Reading the interface of a helical minibinder

The starting design is a 91-residue minibinder that lies against its target mainly through its second helix, with help from the first helix and the loop before it. The target is a structural protein from Gammaproteobacteria, or possibly one domain of it. All structures and binding effects here are computed, not measured, and may be mistaken.

Target sequence: MTADSPRGIRNSNPGNIEYQAANKWQGQIGSDGRFSIFDSPVNGIRAMAKLINNYRDTYGINTIYGVITRWAPVGENNTKAYIASVSRYMGIDPLADIGDKLDLLIAAIISHENGQQPYSQNLIDAAIQAK

Starting binder: DDVAPEPPPARIRRRIRALAASDDPADRALAERVEAFRRMRGRLAGFMSMRLVELADRLDEPDLEREKSRVERVLERVDEVIEEILRRRAD

In silico complex, binder last:
């Protein structure tokens, strides 16, 4: 990978999770001024999984529409295009229950955020299963 | 020092899990019924999010914030109904 890799890939934060001093993510080593920097992609993807699982478990959010409007809020982003991109990648209706497709959702977000999805299925699975 | 109360969806999920683990078949049946409502609540939240996305190009920020608050109130009322069902276990 060259030095010109997308910001999220360089930061090992492929979901482009914003840095917040109150959040102490496993493997977080700093920020680039806006976004968290992780020591490895497995920890950056782990943070994505923890956030999305929290949306479901704490706030009852279980659809592409629900997740993406939290991930990329209206007014700050082209949320409509983001939802369409994720729905197309996953092959599911954006109002359908995501169900057991967290790995595919994560891959879809990474693809949209970075213009590429370079991580193996094994790495994504390991990040989801990490405690 | 104030700790924010657990949000209703998290409280509901926790209660469903407790009922599902119960030795009482009536508790397990209630858990299944309420779980179905919780899933429907999730789809409603998704639909309301779709509505907000569609409105975002047309509303200024104060109007969009009013719509977000309206969505939250609708979801709160659904959560109140679900919690009422959970309270009626003796009936």
């Amino acid at each position: 990978m060259t030095a010109d890799s997308p910001r999220g890939i360089r930061n090992s934060n492929p979901g482009n999770i914003e840095y917040q001093a109150a959040n102490k993510w496993q493997g977080q080593i700093g920020s680039d001024g806006r976004f968290s920097i992780f020591d490895s992609p497995v920890n950056g993807i782990r943070a994505m999984a923890k956030l999305i699982n929290n949306y479901r478990d704490t706030y009852g959010i279980n659809t592409i529409y629900g997740v993406i409007t939290r991930w990329a809020p209206v007014g700050e982003n082209n949320t409509k295009a983001y939802i369409a991109s994720v729905s197309r990648y996953m092959g599911i209706d954006p109002l359908a229950d995501i169900g057991d497709k967290l790995d595919l959702l994560i891959a879809a977000i990474i693809s949209h955020e970075n213009g590429q999805q370079p991580y193996s299925q094994n790495l994504i699975d390991a990040a989801i299963q990490a405690k | 020092d104030d700790v924010a109360p657990e949000p209703p969806p998290a409280r509901i999920r926790r209660r469903i899990r407790a009922l599902a683990a119960s030795d009482d078949p009536a508790d397990r049946a209630l858990a299944e019924r309420v779980e179905a409502f919780r899933r429907m609540r999730g789809r409603l939240a998704g639909f309301m999010s779709m509505r907000l996305v569609e409105l975002a190009d047309r509303l200024d920020e104060p109007d969009l914030e009013r719509e977000k608050s309206r969505v939250e109130r609708v979801l709160e009322r659904v959560d109140e109904v679900i919690e009422e069902i959970l309270r009626r276990r003796a009936d």

At one end of the interface, binder P7, P9 and A10 rest against target T58 and Y59. Binder R13 forms a salt bridge with target D57 but also sits near the positive target R56. From helix 2, binder R41 hydrogen-bonds to the backbone of target Y59. Further along, binder S49, M50 and V53 gather around target Y65, with M50 also reaching target L95. Binder V53 and A56 meet target V74, and binder D57 pairs with target K80.

Every edit below is in the binder, and each variant is built on and compared with the best design so far.

1. What happens with A to E at position 10, A to E at position 45 and M to A at position 50? Prediction: this is a far better predicted binder, and all three edits are carried forward. In helix 2, A45 had no lasting contact, whereas E45 lies against target I61 and forms a salt bridge with target R70. The smaller A50 keeps target Y65 but lets go of L95, and in helix 1, E10 loses the contact with target T58. The binder also resettles: its R38 gains a hydrogen bond to the backbone of target D57, its R13 loses the salt bridge to that residue, and its R41 now leans on target Y59, near target R70. The new charge pair at position 45 is a plausible source of the gain, but no edit is tested alone.

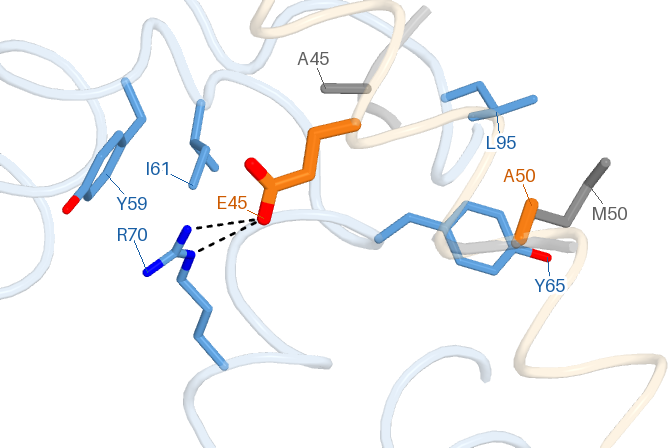
M to A at 50 and A to E at 45 near target Y59, I61, Y65, R70 and L95, with old side chains gray, new ones orange and target residues blue. Dashes in these pictures mark polar contacts in a single prediction; the text counts only contacts that most of the models share.

2. How does the design respond to E to R at position 6, R to Y at position 13 and L to F at position 52? Prediction: the calculation strongly disfavors it and cannot place it reliably on the target. Binder R13 lay against target D57, and tyrosine removes a positive charge beside that acid. E6 in the opening loop and L52 in helix 2 only grazed target N54 and V74, respectively. Any of the three could be responsible.

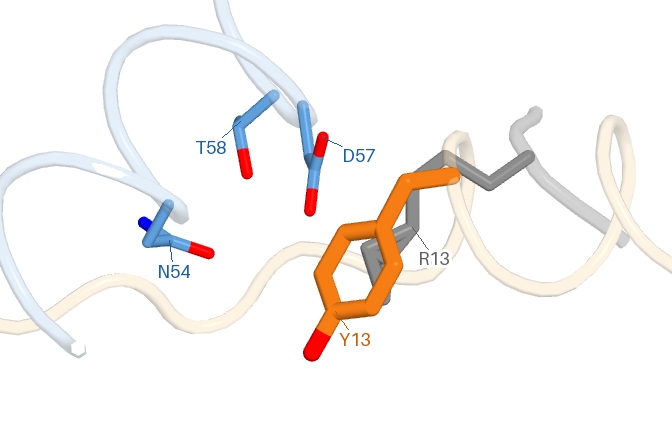
R to Y at 13, with target N54, D57 and T58.

3. What about G to Y at position 46, L to N at position 52 and K to M at position 68? Prediction: a much poorer predicted binder results, with no dependable bound arrangement. Binder G46 in helix 2 lay close to target T63, Y65, G66 and L95, so a ring there may not fit. In helix 3, K68 donated a hydrogen bond to the backbone of target V74, which methionine's side chain cannot do. N52 also puts a polar group beside that valine.

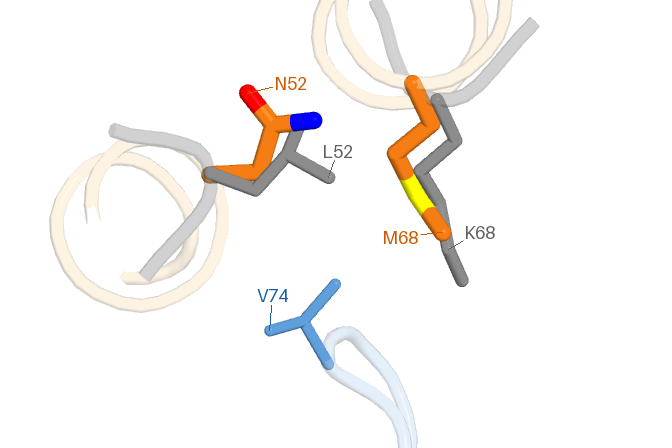
K to M at 68 and L to N at 52 near target V74, with the variant laid onto the earlier design's pose.

4. Do R to K at position 13, G to Q at position 42 and F to S at position 47 help or hurt? Prediction: together they are heavily disfavored, and the modelled placement becomes uncertain. Lysine keeps the charge beside target D57, but the helix 2 edits are more drastic. Glutamine adds bulk where G42 skimmed target residues 59 to 62, and serine removes the ring that covered target L95. Crowding and lost hydrophobic contact are both possible causes.

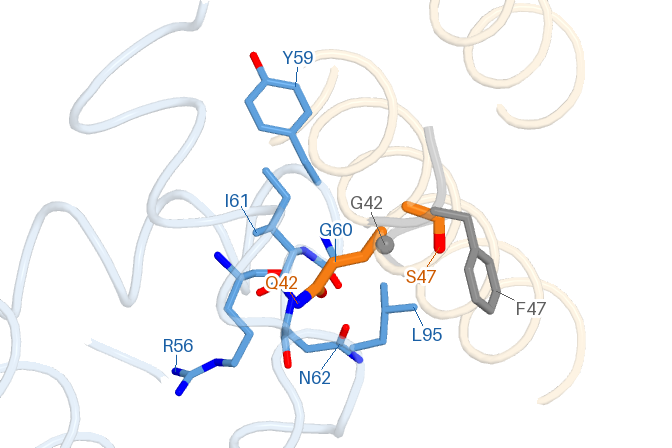
G to Q at 42 and F to S at 47, laid onto the earlier pose, with target R56, Y59, G60, I61, N62 and L95.

5. What follows from V to P at position 3 and E to D at position 6? Prediction: the calculation sees little difference, and neither edit is kept. Both lie in the opening loop, where V3 brushed target N23, K24 and W25, and E6 brushed target N54. Neither replacement holds a contact, suggesting that these positions contribute little. Elsewhere, binder R13 gains contact with target T58, and binder S49 loses a hydrogen bond to target T69.

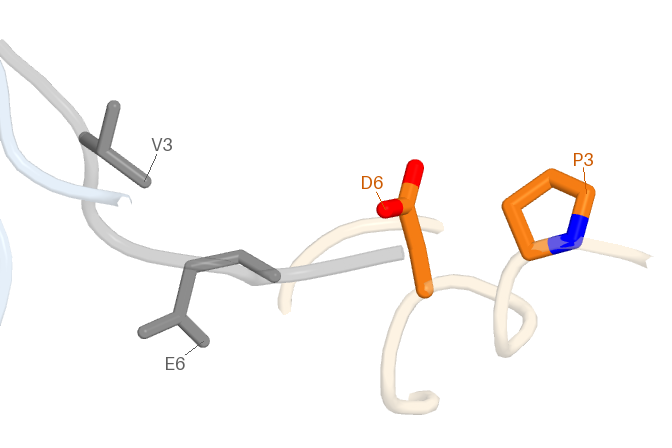
V to P at 3 and E to D at 6, with the old binder laid onto the new pose and no target residue near enough to draw.

6. How do G to Y at position 42 and G to V at position 46 fare? Prediction: this pair makes a far poorer predicted binder, whose position cannot be modelled with confidence. The glycines are one turn apart on helix 2, facing the target stretch from Y59 to G66. Their lack of side chains probably lets the helix approach closely, and a ring or branched group could prevent that.

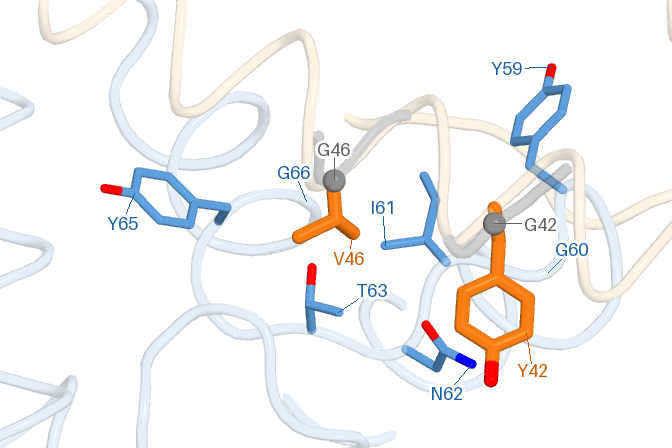
G to Y at 42 and G to V at 46, laid onto the earlier pose, with target Y59 through T63, Y65 and G66.

7. And V to P at position 3, G to A at position 42 and E to D at position 45? Prediction: the variant comes out about level, so the best design so far stands. Binder A42 rests against target G60, and the shorter D45 keeps the salt bridge to target R70 while losing I61. P3 again holds no contact. The binder adjusts, and its R41 returns to hydrogen-bonding the backbone of target Y59. In this combination, at least, there is room for a methyl group at position 42.

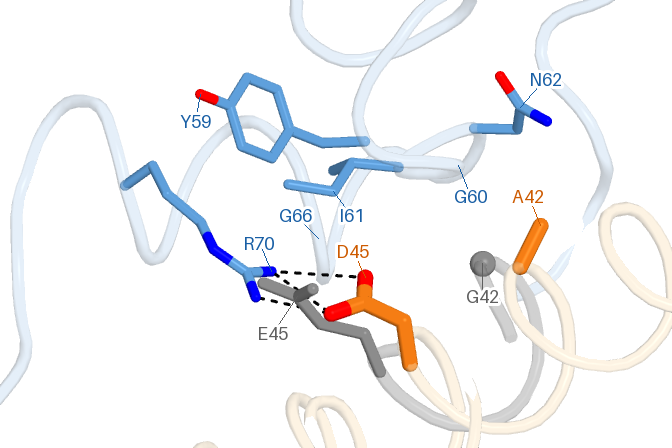
E to D at 45 and G to A at 42, with target Y59, G60, I61, N62, G66 and R70.

8. What does R to L at position 41 do by itself? Prediction: it is strongly disfavored. Binder R41 lay against target Y59, close to the positive target R70. Leucine removes that potential repulsion, but it holds no contact with the target, and the binder moves. The arginine's long reach to the tyrosine appears to matter more than the nearby positive charge.

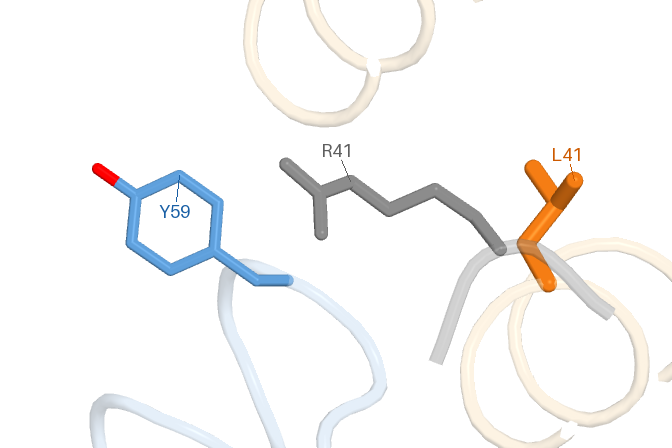
R to L at 41, with target Y59.

9. What is the effect of E to A at position 35? Prediction: the calculation favors this edit, which joins the best design so far. Neither side chain at this helix 2 position makes a lasting target contact, although binder R13 recovers its salt bridge with target D57. Removing an acid might free that arginine, or alanine might steady the helix, but the contacts do not establish a cause.

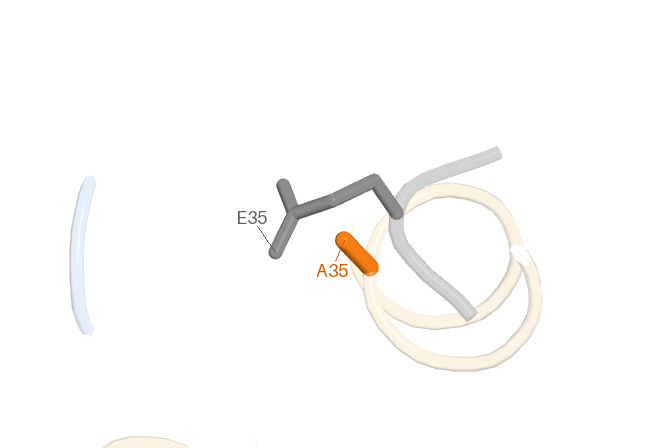
E to A at 35, with no target residue near enough to draw.

10. Where do F to Y at position 47 and K to L at position 68 lead? Prediction: they give a much poorer predicted binder, without a trustworthy placement. Binder F47 sat against target L95, and tyrosine brings a hydroxyl to that nonpolar contact. Binder K68 both touched target V74 and hydrogen-bonded to its backbone, a bond that leucine's side chain cannot make. Either change could explain the result.

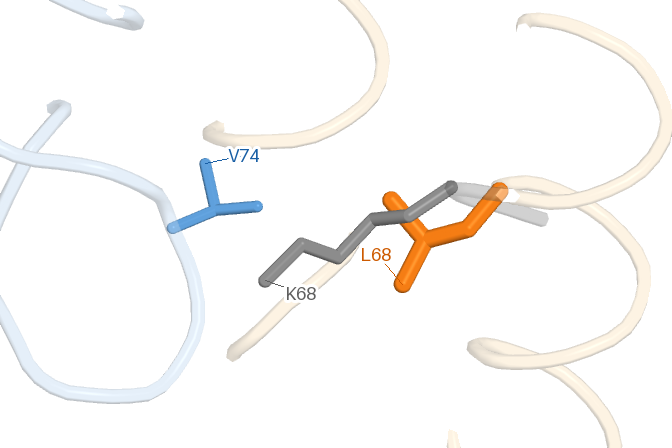
K to L at 68 beside target V74, with the variant laid onto the earlier pose.

11. How does the calculation treat P to V at position 9, V to I at position 53 and K to M at position 68? Prediction: it disfavors them sharply and settles on no convincing complex. Binder P9 in helix 1 rested on target T58 and Y59, while V53 in helix 2 fitted against target Y65 and K80, where isoleucine may be too large. The lysine that bonds to target V74 is also gone again, a recurring suspect, though never changed alone.

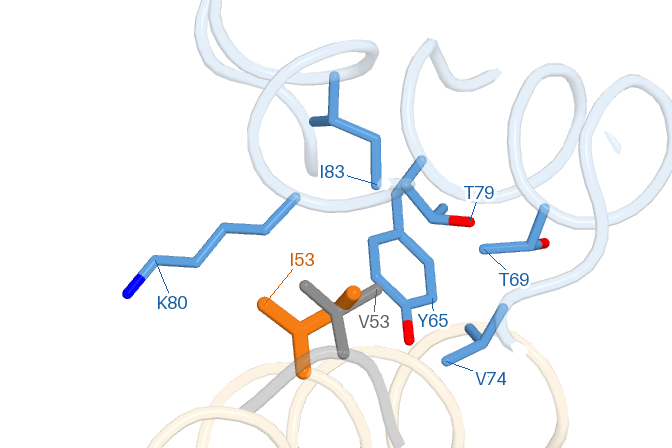
V to I at 53, with target Y65, T69, V74, T79, K80 and I83.

12. What comes of R to A at position 41 and D to N at position 57? Prediction: the variant is a far poorer predicted binder, and how it sits is unclear. Alanine lacks the reach that brought binder R41 to target Y59. Asparagine keeps roughly the shape of binder D57 but loses the charge that paired with target K80. Variant 8 suggests that losing the arginine could be enough, so the acid's importance remains uncertain.

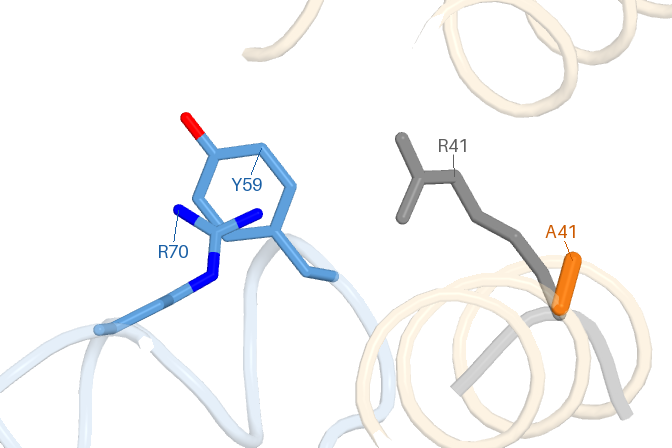
R to A at 41, laid onto the earlier pose, with target Y59 and R70.

13. What if the edits are P to L at position 9 and A to L at position 56? Prediction: the calculation weighs heavily against them. Binder L9 keeps target Y59 but loses T58, and L56 in helix 2 reaches target T79, whereas alanine only grazed V74. The binder is repositioned, and its R13 loses hydrogen bonds to target N54 and T58 while nearing the positive target R56. The larger side chains seem to make new contacts at the expense of a better overall fit.

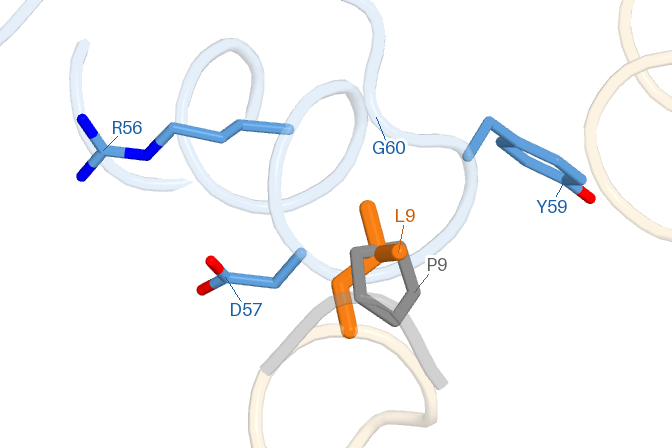
P to L at 9, with target R56, D57, Y59 and G60 and the old binder laid onto the new pose.

14. How about R to E at position 43 and L to I at position 64? Prediction: this is a poorer predicted binder. Position 43 in helix 2 only skims target G60 with either charge, and the glutamate also brushes target N62. In helix 3, I64 touches target V74 as leucine did. Binder L52 gains contact with that valine, while binder K68 stops resting against it. These small changes do not clearly explain the loss.

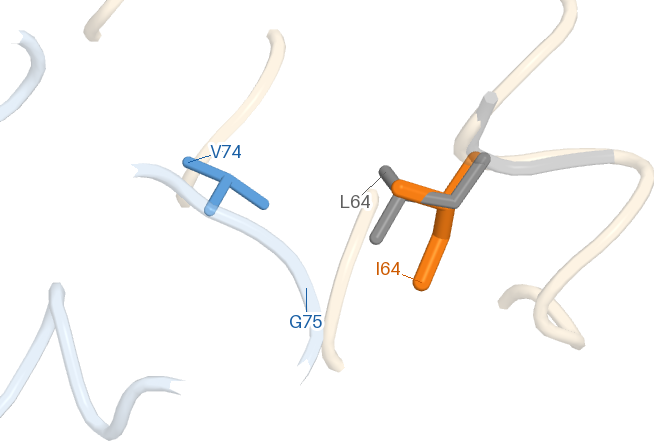
L to I at 64, with target V74 and G75.

15. What happens after R to N at position 13, R to K at position 38 and R to L at position 39? Prediction: the set is disfavored. Binder R13 hydrogen-bonded to target N54 and T58 and formed a salt bridge with target D57, whereas the short, neutral N13 bonds only to the backbone of D57. In helix 2, K38 preserves the arginine's bond to that same backbone, and position 39 still just brushes target G60. The thinner network at position 13 is the likeliest cause, though binder K68 also eases away from target V74.

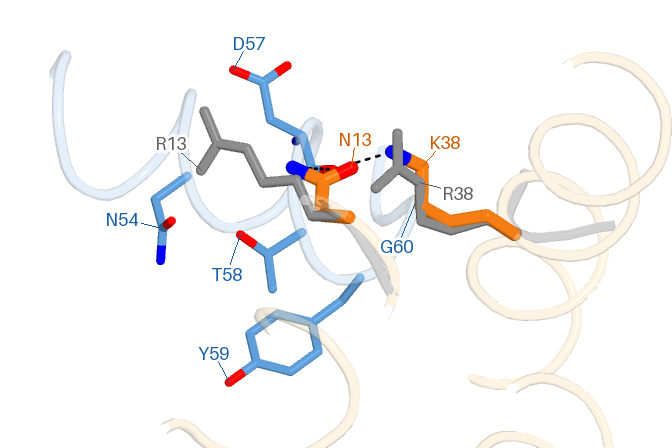
R to N at 13 and R to K at 38, with target N54, D57, T58, Y59 and G60.

16. What do S to A at position 49 and V to L at position 81 bring? Prediction: they make a better predicted binder, and both are kept. Binder A49 still lies against target Y65 and T69 but gives up serine's hydrogen bond to T69. Position 81 in helix 3 holds no target contact before or after, and binder R38 gains contact with target D57. Alanine and leucine both favor helices more than the residues they replace, which may help, but their contributions cannot be separated.

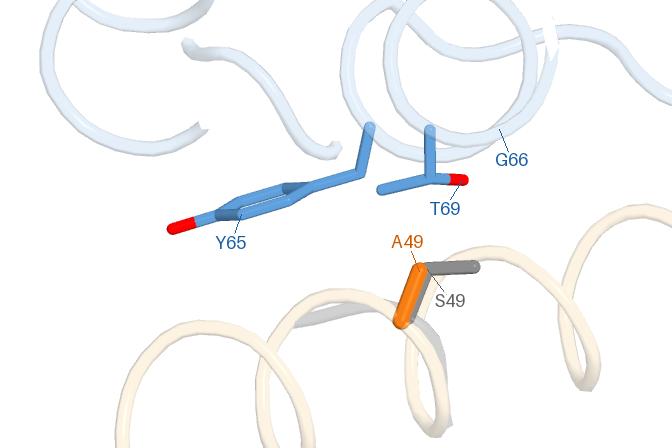
S to A at 49, with target Y65, G66 and T69.

Variant 16 is the best design overall, a far better predicted binder than the start, with a confidently modelled interface. It carries E10, A35, E45, A49, A50 and L81.

Final binder: DDVAPEPPPERIRRRIRALAASDDPADRALAERVAAFRRMRGRLEGFMAARLVELADRLDEPDLEREKSRVERVLERVDELIEEILRRRAD

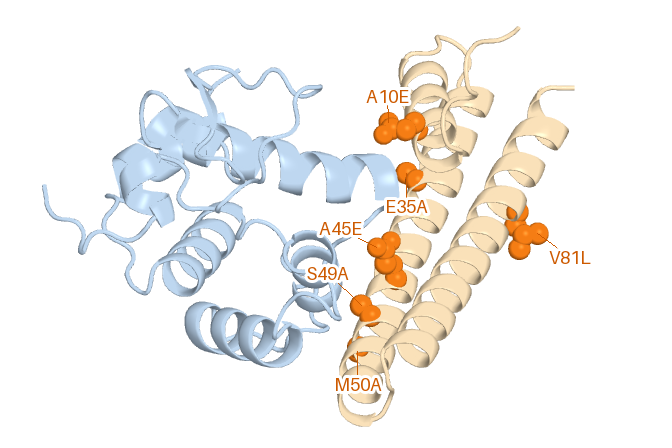
The whole final complex, with the target pale blue, the binder pale orange and side chains that differ from the start as orange spheres.

For this target, the predictions favor a closely fitting helix with well-placed charges along it. Binder R41 against target Y59 has the most direct support, since replacing it alone is very costly. The favored design also has arginines at 13 and 38 around target D57, an acid at 45 for target R70, and acids at 54 and 57 for target K80. Its nonpolar contacts come from P9 against target T58 and Y59, F47 against target L95, and the compact A49, A50 and V53 around target Y65. From helix 3, L64 and K68 hold target V74, with the lysine bonding to its backbone.

The calculation favors keeping positions 42 and 46 small: glycine at both, or possibly alanine at 42. It argues against bulk there, against shortening R41, and against giving up R13, F47 or K68, although those last three and the glycines were changed only alongside other edits.